Sequence changes in an antibody Fv against Hydrogenothermaceae acylphosphatase

The target, acylphosphatase from Hydrogenothermaceae: MQLHIIFAGRVQGVGFRKFVKKVANQMNVRGFVRNLPDGTVEVLAEADEETLKNFFQAIENGPPLASVNGIRYEFLEKEGGFDEFKIEY

The starting Fv, with heavy chain (HC) and light chain (LC) each numbered sequentially: VH: QVQLVQSGAEVKKPGASVKVSCKAFGYTSKHNFIHWVRQAPGQGLEWVGWISPFFDRTNYAQKFQGRVTMTRDTSISTAYMELSRLRSDDTAVYYCARHEGIFRGLDIWGQGTMVTVSS VL: DIQMTQSPSSVSASVGDRVTIACRASESITSYLNWYQQRPGKAPQLLIYAASNLESGVPSRFSGSGSGTDFTLTINSLQPEDFATYYCQQSYSNAPTFGGGTKLEIK

Backbone model:
């Protein structure tokens, strides 16, 4: 199962991607995180449903320097070919 | 066929409450946002709030804060909106709609439920 | 809340005409803007998502453009079934808001 997330607010340049990757590795979540040109951060996470809900809860406020003003998220009933969690540039 | 089916029309007096149901068919609804949107007669669309698949978190438009409660029962694929302390200006058609895909809008809408508040 | 302003509030046009509807956000919403069509007595239907992507089954005479604060819905070669009310909606924030609507009437 996949969880697709967009974080809006003061979310770039605050260590957000490194924070998300650290949490993903701790929880064995696969996928990626990246900055988007519009100033948002995109996360695509792959794990079982319970893990994905806990992963979201762990990252939803971002790192200490972030200010999350909006979050959009969606569960996807599909399996991607992700072997690891990466920061994508 | 994917669809959302809402409960029937309601007539209420001022000060009462109404609870509208929205049942999903043809897909697994537990992973979708369900939005509620209302439309007063002859007026535009007004977003009321949503319920999230993440721990049933809700977000309500400020004008409805304290009067609206959104819930769901995933075992029967049904979302609910309850609006309390009804006023005549709450008379509207109330729609449920699902959110699928971060970049996609409300792609499936219920048929609407007319709620009439009159003395 | 992000306010969405549509213009014009109504437009009269003939079958075969090209019609353009504008939507402006009170602050940047990047490209997170959706367009809906509502025929009289019916629920709204999604036409366009993320500013420019046609929803499945929407005729190619509909197109959307814009980013930031200014967005446009265009209908080429207007058909009888296109006489409806059109709404924009931002989906950038946690409180997604609608524009006031544009009623498209037959001339």
């Amino acid at each position: 199962m996949q969880l697709h997330i967009i974080f809006a607010g003061r979310v770039q340049g605050v260590g957000f991607r490194k924070f998300v990757k650290k949490v993903a590795n701790q929880m064995n979540v696969r996928g990626f995180v990246r900055n988007l040109p519009d100033g948002t951060v995109e996360v695509l996470a792959e794990a079982d449903e319970e893990t994905l809900k806990n992963f979201f809860q762990a990252i939803e406020n971002g790192p200490p320097l972030a200010s999350v003003n909006g979050i959009r998220y969606e569960f996807l009933e599909k399996e991607g070919g992700f072997d690891e969690f990466k920061i994508e540039y | 066929q994917v669809q959302l089916v809402q409960s029937g029309a309601e007539v209420k007096k001022p000060g009462a409450s109404v609870k509208v149901s929205c049942k999903a068919f043809g897909y697994t609804s537990k992973h979708n946002f369900i939005h509620w949107v209302r439309q007063a007669p002859g007026q535009g669309l007004e977003w009321v709030g949503w319920i999230s698949p993440f721990f049933d978190r809700t977000n309500y438009a400020q004008k409805f804060q304290g009067r609206v409660t959104m819930t769901r029962d995933t075992s029967i694929s049904t979302a609910y909106m309850e609006l309390s302390r009804l006023r005549s200006d709450d008379t509207a058609v109330y729609y449920c709609a699902r959110h699928e895909g971060i970049f996609r809008g409300l792609d499936i809408w219920g048929q609407g439920t007319m709620v009439t508040v009159s003395s | 809340d992000i306010q969405m302003t549509q213009s014009p509030s109504s437009v009269s046009a003939s079958v075969g005409d090209r019609v353009t509807i504008a939507c402006r956000a009170s602050e940047s919403i990047t490209s997170y803007l959706n367009w809906y069509q509502q025929r009289p007595g019916k629920a709204p239907q999604l036409l366009i998502y993320a500013a420019s992507n046609l929803e499945s089954g929407v005729p190619s005479r509909f197109s959307g453009s814009g980013s930031g604060t200014d967005f446009t819905l265009t209908i080429n070669s207007l058909q009888p079934e296109d006489f409806a009310t059109y709404y924009c909606q931002q989906s950038y924030s946690n409180a997604p808001t609608f524009g006031g609507g544009t009623k498209l009437e037959i001339k």

All structures and effects below were predicted rather than measured, and real binding may differ.

The first mutant was HC E100I, in CDR-H3, where the glutamate had no consistent contact with the target. In terms of predicted binding, the mutant was essentially unchanged. The isoleucine only grazed target E74, and HC K30 lost its salt bridge to target E49. The position probably offered little surface for a hydrophobic side chain to cover. The starting Fv remained the parent sequence.

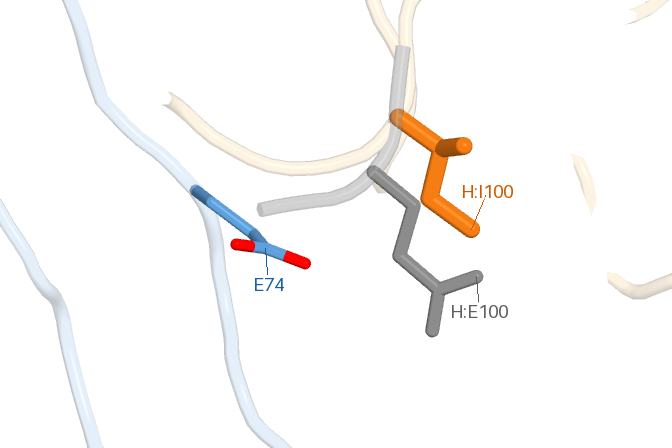
HC E100I near target E74, with the old side chain in gray, the new one in orange and target residues in blue. Dashes in these pictures mark polar contacts in a single prediction; the text follows the consensus of the predictions, so the two can differ.

HC I102H replaced a CDR-H3 isoleucine that lay across target strand residues H4, I5, I6, R72 and Y73 and made a backbone hydrogen bond to R72. In the model, the change seemed to hurt binding, and it was dropped. The histidine could not be placed reliably. A flat, polar ring may have suited this patch less well than a branched hydrocarbon.

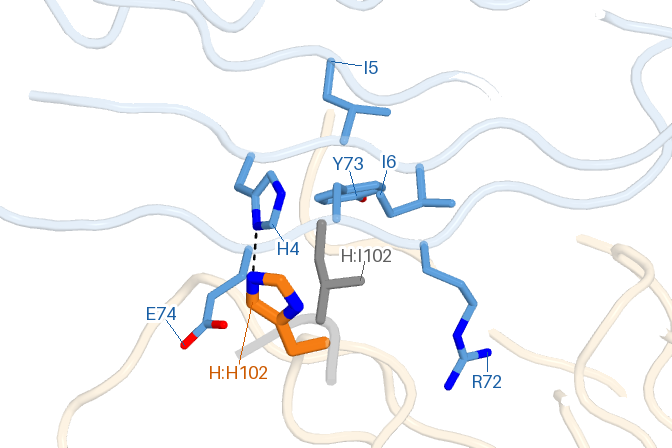
HC I102H with target H4, I5, I6, R72, Y73 and E74.

LC T30R changed a CDR-L1 threonine that rested against target D38. The main finding was that it greatly weakened the predicted interaction, so the threonine stayed. No dependable binding geometry emerged. Arginine might have been expected to pair with the aspartate, and the contacts did not explain the loss.

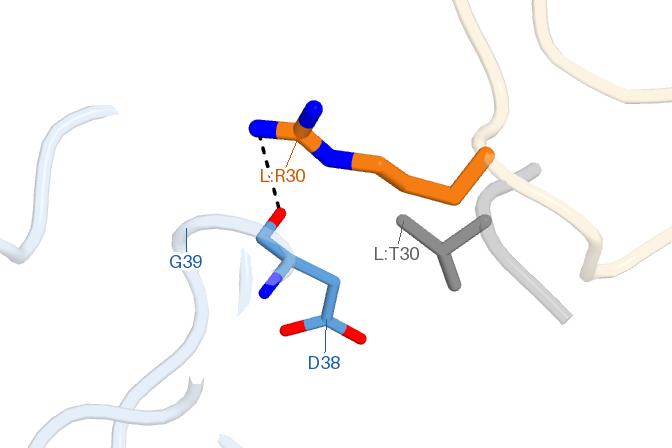
LC T30R with target D38 and G39.

HC F103Y added a hydroxyl to a CDR-H3 ring that only brushed target I6. For this mutant, modelled association was favored over that of the parent sequence, and the change was carried forward. The tyrosine sat more fully against I6, suggesting a benefit from covering that hydrophobic strand residue.

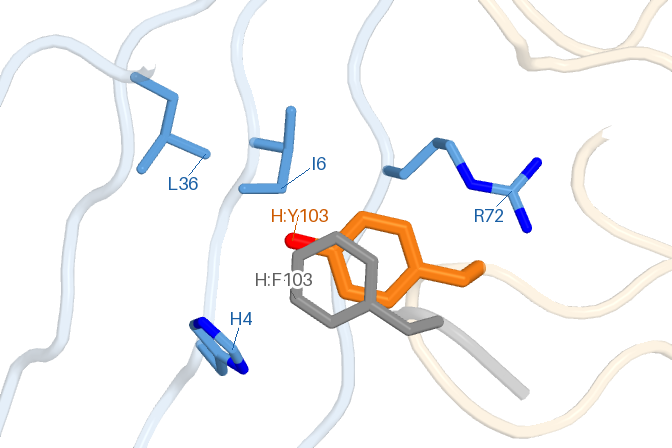
HC F103Y with target H4, I6, L36 and R72.

HC I102T was made in the new parent sequence, where the isoleucine still covered target H4, I5, I6, R72 and Y73. Predicted engagement with the target faded, and the change was not kept. The model gave no trustworthy placement for the threonine. It is branched like isoleucine but smaller and more polar, so it probably supplied too little nonpolar surface.

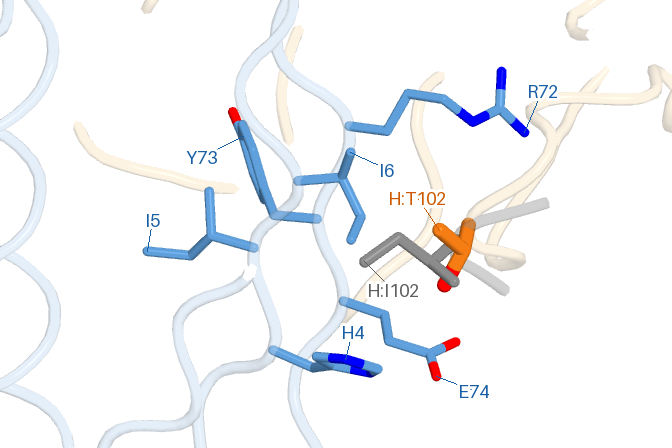
HC I102T, with the mutant laid onto the earlier design's pose, beside target H4, I5, I6, R72, Y73 and E74.

LC Y92R replaced a CDR-L3 tyrosine that leaned on target A8 and hydrogen-bonded to the backbone of target G9. With this change, the binder was expected to bind far less tightly, and the tyrosine was retained. The arginine's position was uncertain. A flexible, charged chain was plausibly a poor substitute for a ring that held a hydroxyl within reach of the target backbone.

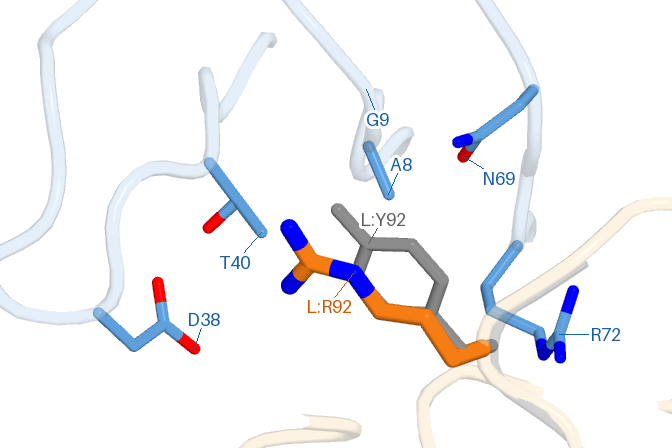
LC Y92R with target A8, G9, D38, T40, N69 and R72.

HC R104G removed the side chain of a CDR-H3 residue that made a backbone hydrogen bond to target R72. As for computed binding, the mutant was about the same, and the parent sequence stood. The glycine made only glancing contact with R72, while HC E100 came near the similarly charged target E74. The arginine side chain apparently contributed little overall.

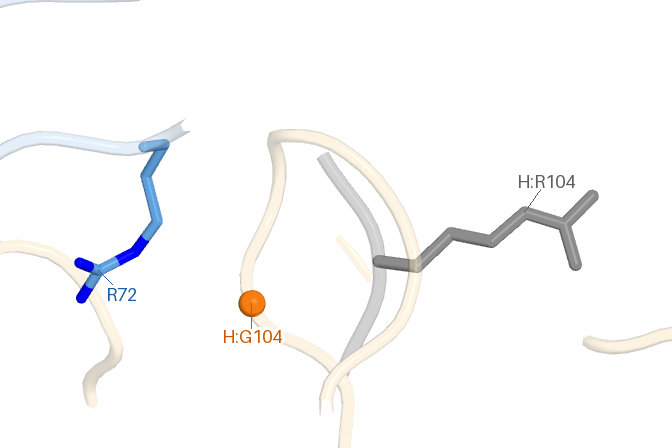
HC R104G, with the old binder laid onto the new pose, beside target R72.

HC H31M altered a CDR-H1 histidine that contacted target M1 and F75. The change appeared to harm modelled binding and was set aside. Methionine kept the contact with F75 but not with M1, which hinted that a flexible chain filled this site less well than a ring.

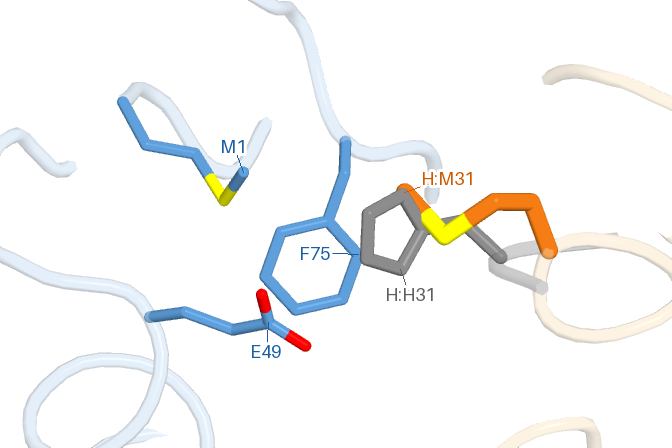
HC H31M with target M1, E49 and F75.

HC S52R lengthened a CDR-H2 residue that hydrogen-bonded to target Y73. The key result was a stronger predicted interaction, and the mutant became the parent sequence. The arginine lay along target F56 and Y73 and formed a salt bridge with E60 on the target helix. HC H31 also gained a backbone hydrogen bond to Y73, and LC N94 met target N69. The longer reach probably helped by engaging helix and strand together.

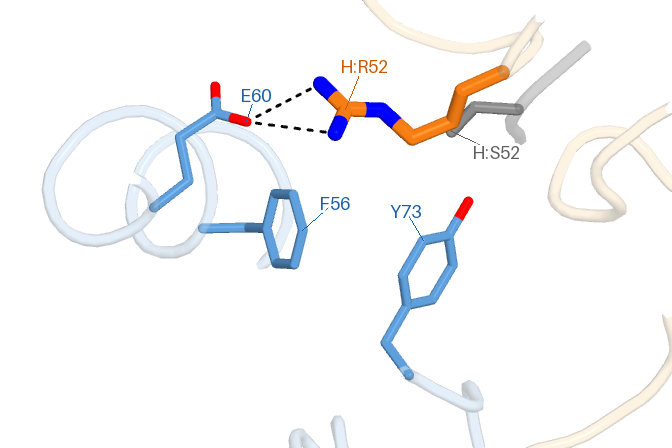
HC S52R with target F56, E60 and Y73.

HC H31L replaced the histidine, which now touched target E49 and F75, hydrogen-bonded to E49 and made the backbone bond to target Y73. Computed association was disfavored relative to the parent sequence, which was kept. Leucine retained only the F75 contact, and the salt bridge from HC K30 to E49 disappeared. A purely nonpolar side chain seemed unable to serve the acidic side of this site.

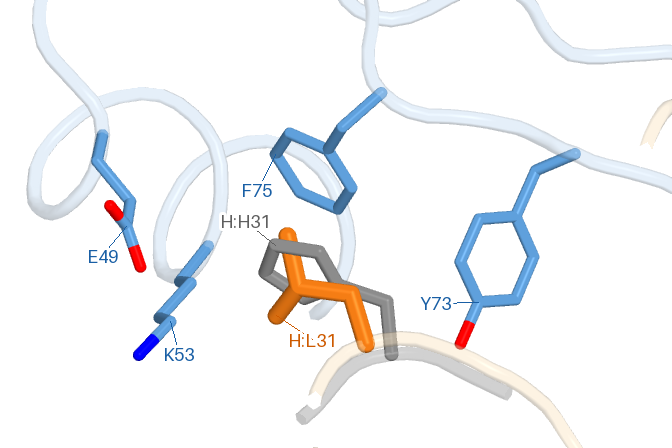
HC H31L with target E49, K53, Y73 and F75.

HC H31Y changed the same histidine, with its contacts to target E49, Y73 and F75. Engagement was predicted to intensify, and the change was adopted. Tyrosine preserved all of those interactions while the CDR-H2 rings rearranged: HC F54 gained target E49, and HC F55 took over target F56 and Y73 from it. LC N94 lost its packing against target N69. Taken with methionine and leucine, this suggested that HC position 31 preferred a ring able to hydrogen-bond, though the gain over histidine may have come from the repacking.

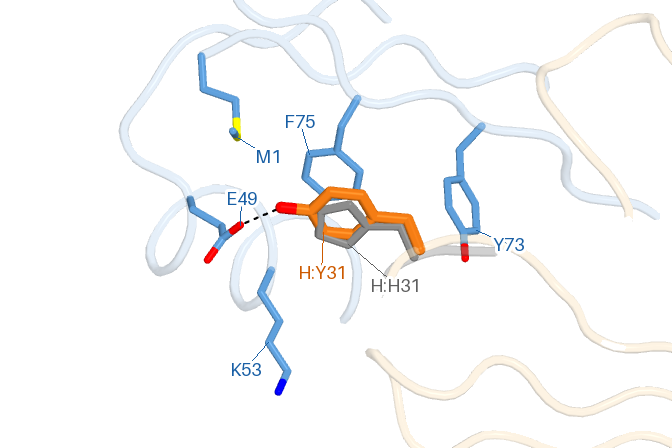
HC H31Y with target M1, E49, K53, Y73 and F75.

HC I102T was tried again in this background, where the isoleucine contacted target H4, I6, R72, Y73 and E74 and kept its backbone bond to R72. The binder was expected to hold the target less tightly, and isoleucine stayed. The Fv docked differently, with the threonine against target I6, A8, I71 and R72. The larger hydrophobic residue probably helped fix the binder's position on the strands.

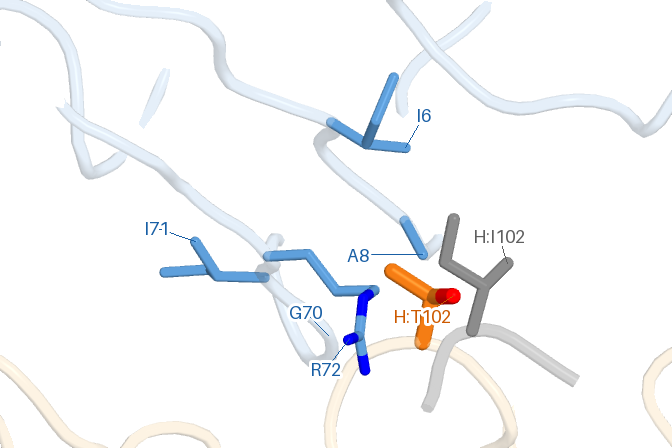
HC I102T, with the old binder laid onto the new pose, beside target I6, A8, G70, I71 and R72.

HC R52F exchanged the arginine that lay on target F56 and Y73 and paired with target E60. Predicted binding was impaired, and the change was discarded. Phenylalanine touched target Y73 and F75 but engaged neither F56 nor E60. HC Y31 also lost its backbone bond to Y73, and HC I102 its contact with target E74. Aromatic bulk apparently could not replace a long chain with a polar tip.

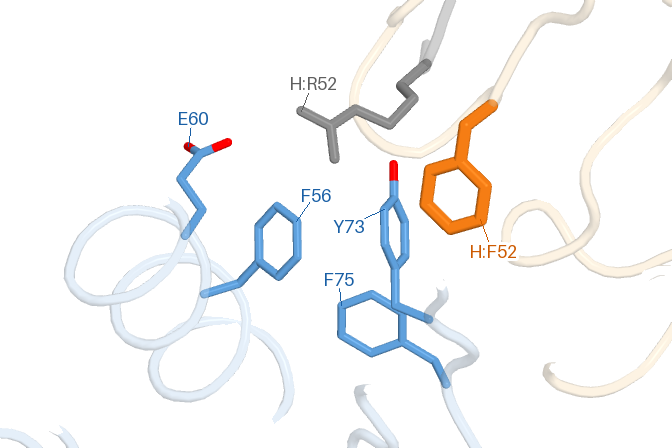
HC R52F with target F56, E60, Y73 and F75.

LC Y92H replaced the tyrosine that touched target A8, bonded to the target G9 backbone and now made a backbone hydrogen bond to target R72. The change seemed to hurt computed binding badly and was not taken forward. Histidine still reached A8, but the hydrogen bonds were gone. Together with the arginine mutant, this pointed to a need for tyrosine's particular shape and hydroxyl.

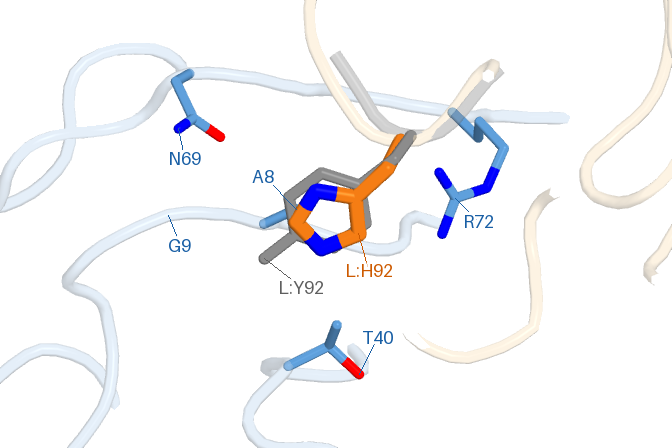
LC Y92H with target A8, G9, T40, N69 and R72.

LC N94H changed a CDR-L3 asparagine that paired backbone to backbone with target N69, touched target G70 and hydrogen-bonded to the target I71 backbone. The upshot was that it left the predicted interaction about where it was, so the parent sequence stood. Histidine kept the backbone pairing and lay against N69, G70 and I71, but lacked the bond to I71. HC E100 again approached target E74. Added packing may have offset the lost bond.

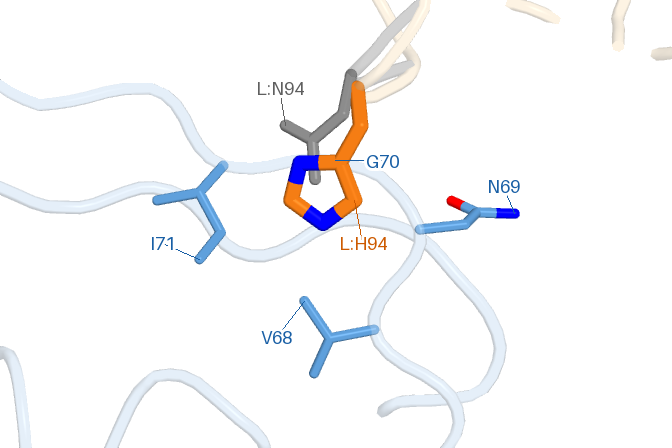
LC N94H with target V68, N69, G70 and I71.

HC F33T put a small polar residue in place of a CDR-H1 ring that rested on target Y73. Modelled association was favored over that of the parent sequence, and the change was kept. Threonine hydrogen-bonded to Y73 through both side-chain and backbone contacts. HC R52 traded its salt bridge with target E60 for a bond to the target I71 backbone, and HC F55 gained contact with target L3 and a backbone bond to target Q57. The smaller residue probably let the neighboring loop settle more closely.

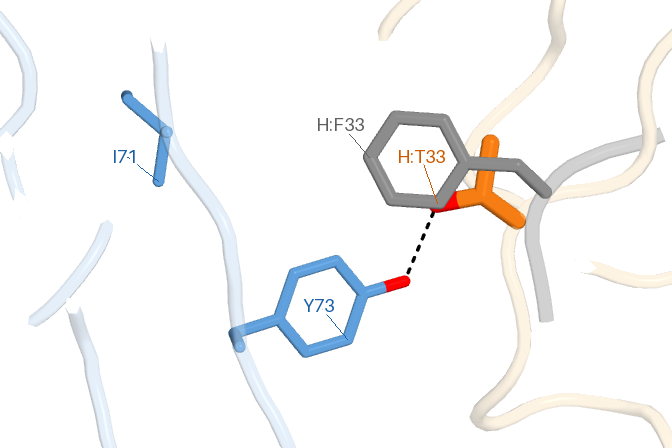
HC F33T with target I71 and Y73.

LC Y32Q replaced a CDR-L1 tyrosine that both lay against target R72 and hydrogen-bonded to it. Predicted engagement fell sharply, and the tyrosine stayed. Glutamine bonded to the target G9 backbone instead, and the binder shifted. HC P53 and F55 picked up packing, but HC Y31 and T33 lost their hydrogen bonds to target Y73. The ring's hold on R72 seemed to help keep the heavy chain aligned as well.

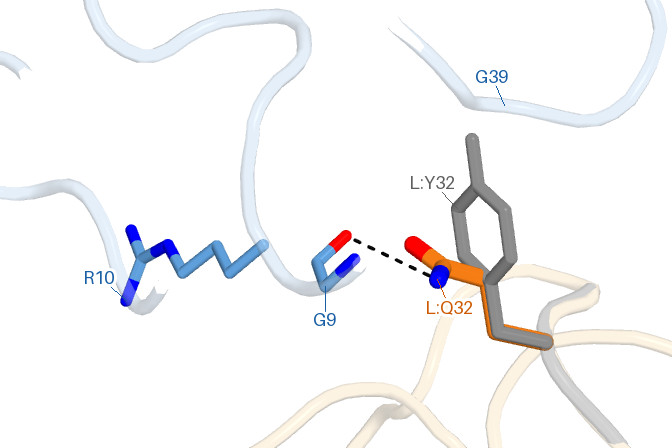
LC Y32Q, with the old binder laid onto the new pose, beside target G9, R10 and G39.

HC G101R added a long side chain to a CDR-H3 glycine that only skimmed target Y73 and E74. The binder was expected to bind much less tightly, and the change was rejected. The arginine formed a salt bridge with E74, HC R52 regained its own with target E60, and HC P53 and F55 added packing. However, HC Y31 and T33 again lost their bonds to Y73. Glycine probably allowed a close approach that was worth more than the charge pairs.

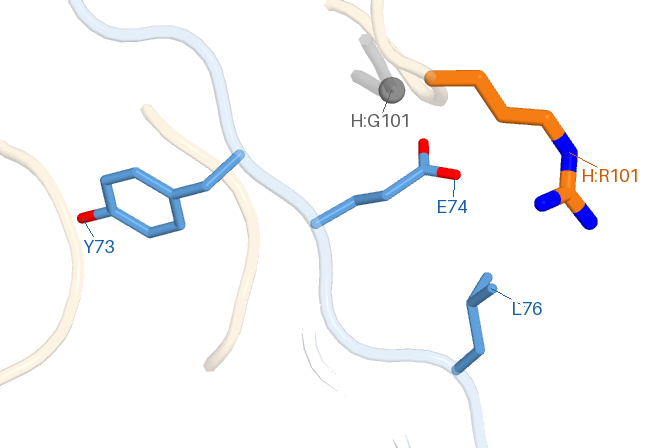
HC G101R with target Y73, E74 and L76.

The best design overall carried HC H31Y/F33T/S52R/F103Y and an unchanged LC. It was predicted to bind far better than the starting Fv, and its interface was modelled with confidence.

Its sequence: VH: QVQLVQSGAEVKKPGASVKVSCKAFGYTSKYNTIHWVRQAPGQGLEWVGWIRPFFDRTNYAQKFQGRVTMTRDTSISTAYMELSRLRSDDTAVYYCARHEGIYRGLDIWGQGTMVTVSS VL: DIQMTQSPSSVSASVGDRVTIACRASESITSYLNWYQQRPGKAPQLLIYAASNLESGVPSRFSGSGSGTDFTLTINSLQPEDFATYYCQQSYSNAPTFGGGTKLEIK

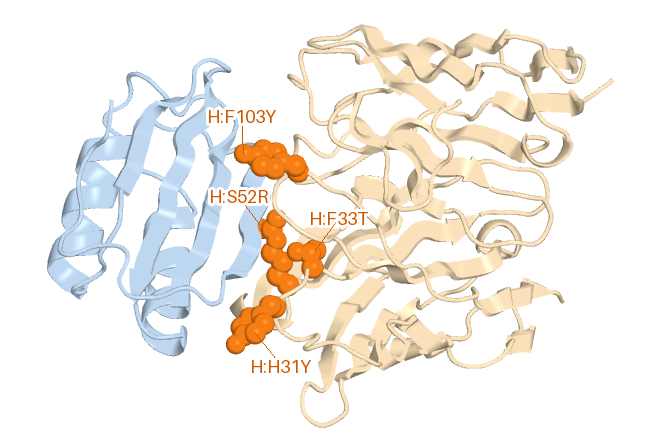
The whole final complex, with the target in pale blue, the binder in pale orange and the side chains of HC H31Y/F33T/S52R/F103Y as orange spheres.

Overall, the predictions favored a binder that fitted closely along the target strand from N69 to F75. That meant a sizeable aliphatic residue at HC 102 spanning target H4 to I6 and R72 to E74, tyrosine at HC 103, and glycine at HC 101. Around target Y73, they favored a hydrogen-bonding aromatic at HC 31 that also reached target E49, a small hydroxyl-bearing residue at HC 33, and arginine at HC 52, whose salt bridge appeared dispensable. The target helix was met by the rings of HC F54 and F55, and by HC K30, D56 and R57 paired with target E49, K53 and E60 respectively, although those positions were never varied. On the LC, tyrosines were strongly preferred at 32, against target R72, and at 92, against target A8.

HC 100, HC 104 and LC 94 each tolerated the one change tried. The predictions argued against polar replacements for HC I102, nonaromatic hydrophobic residues at HC 31, phenylalanine at HC 52, and loss of either LC tyrosine. They also disfavored arginine at LC 30 or HC 101 despite the acidic target residues nearby, and new contacts that came at the cost of the hydrogen bonds to target Y73.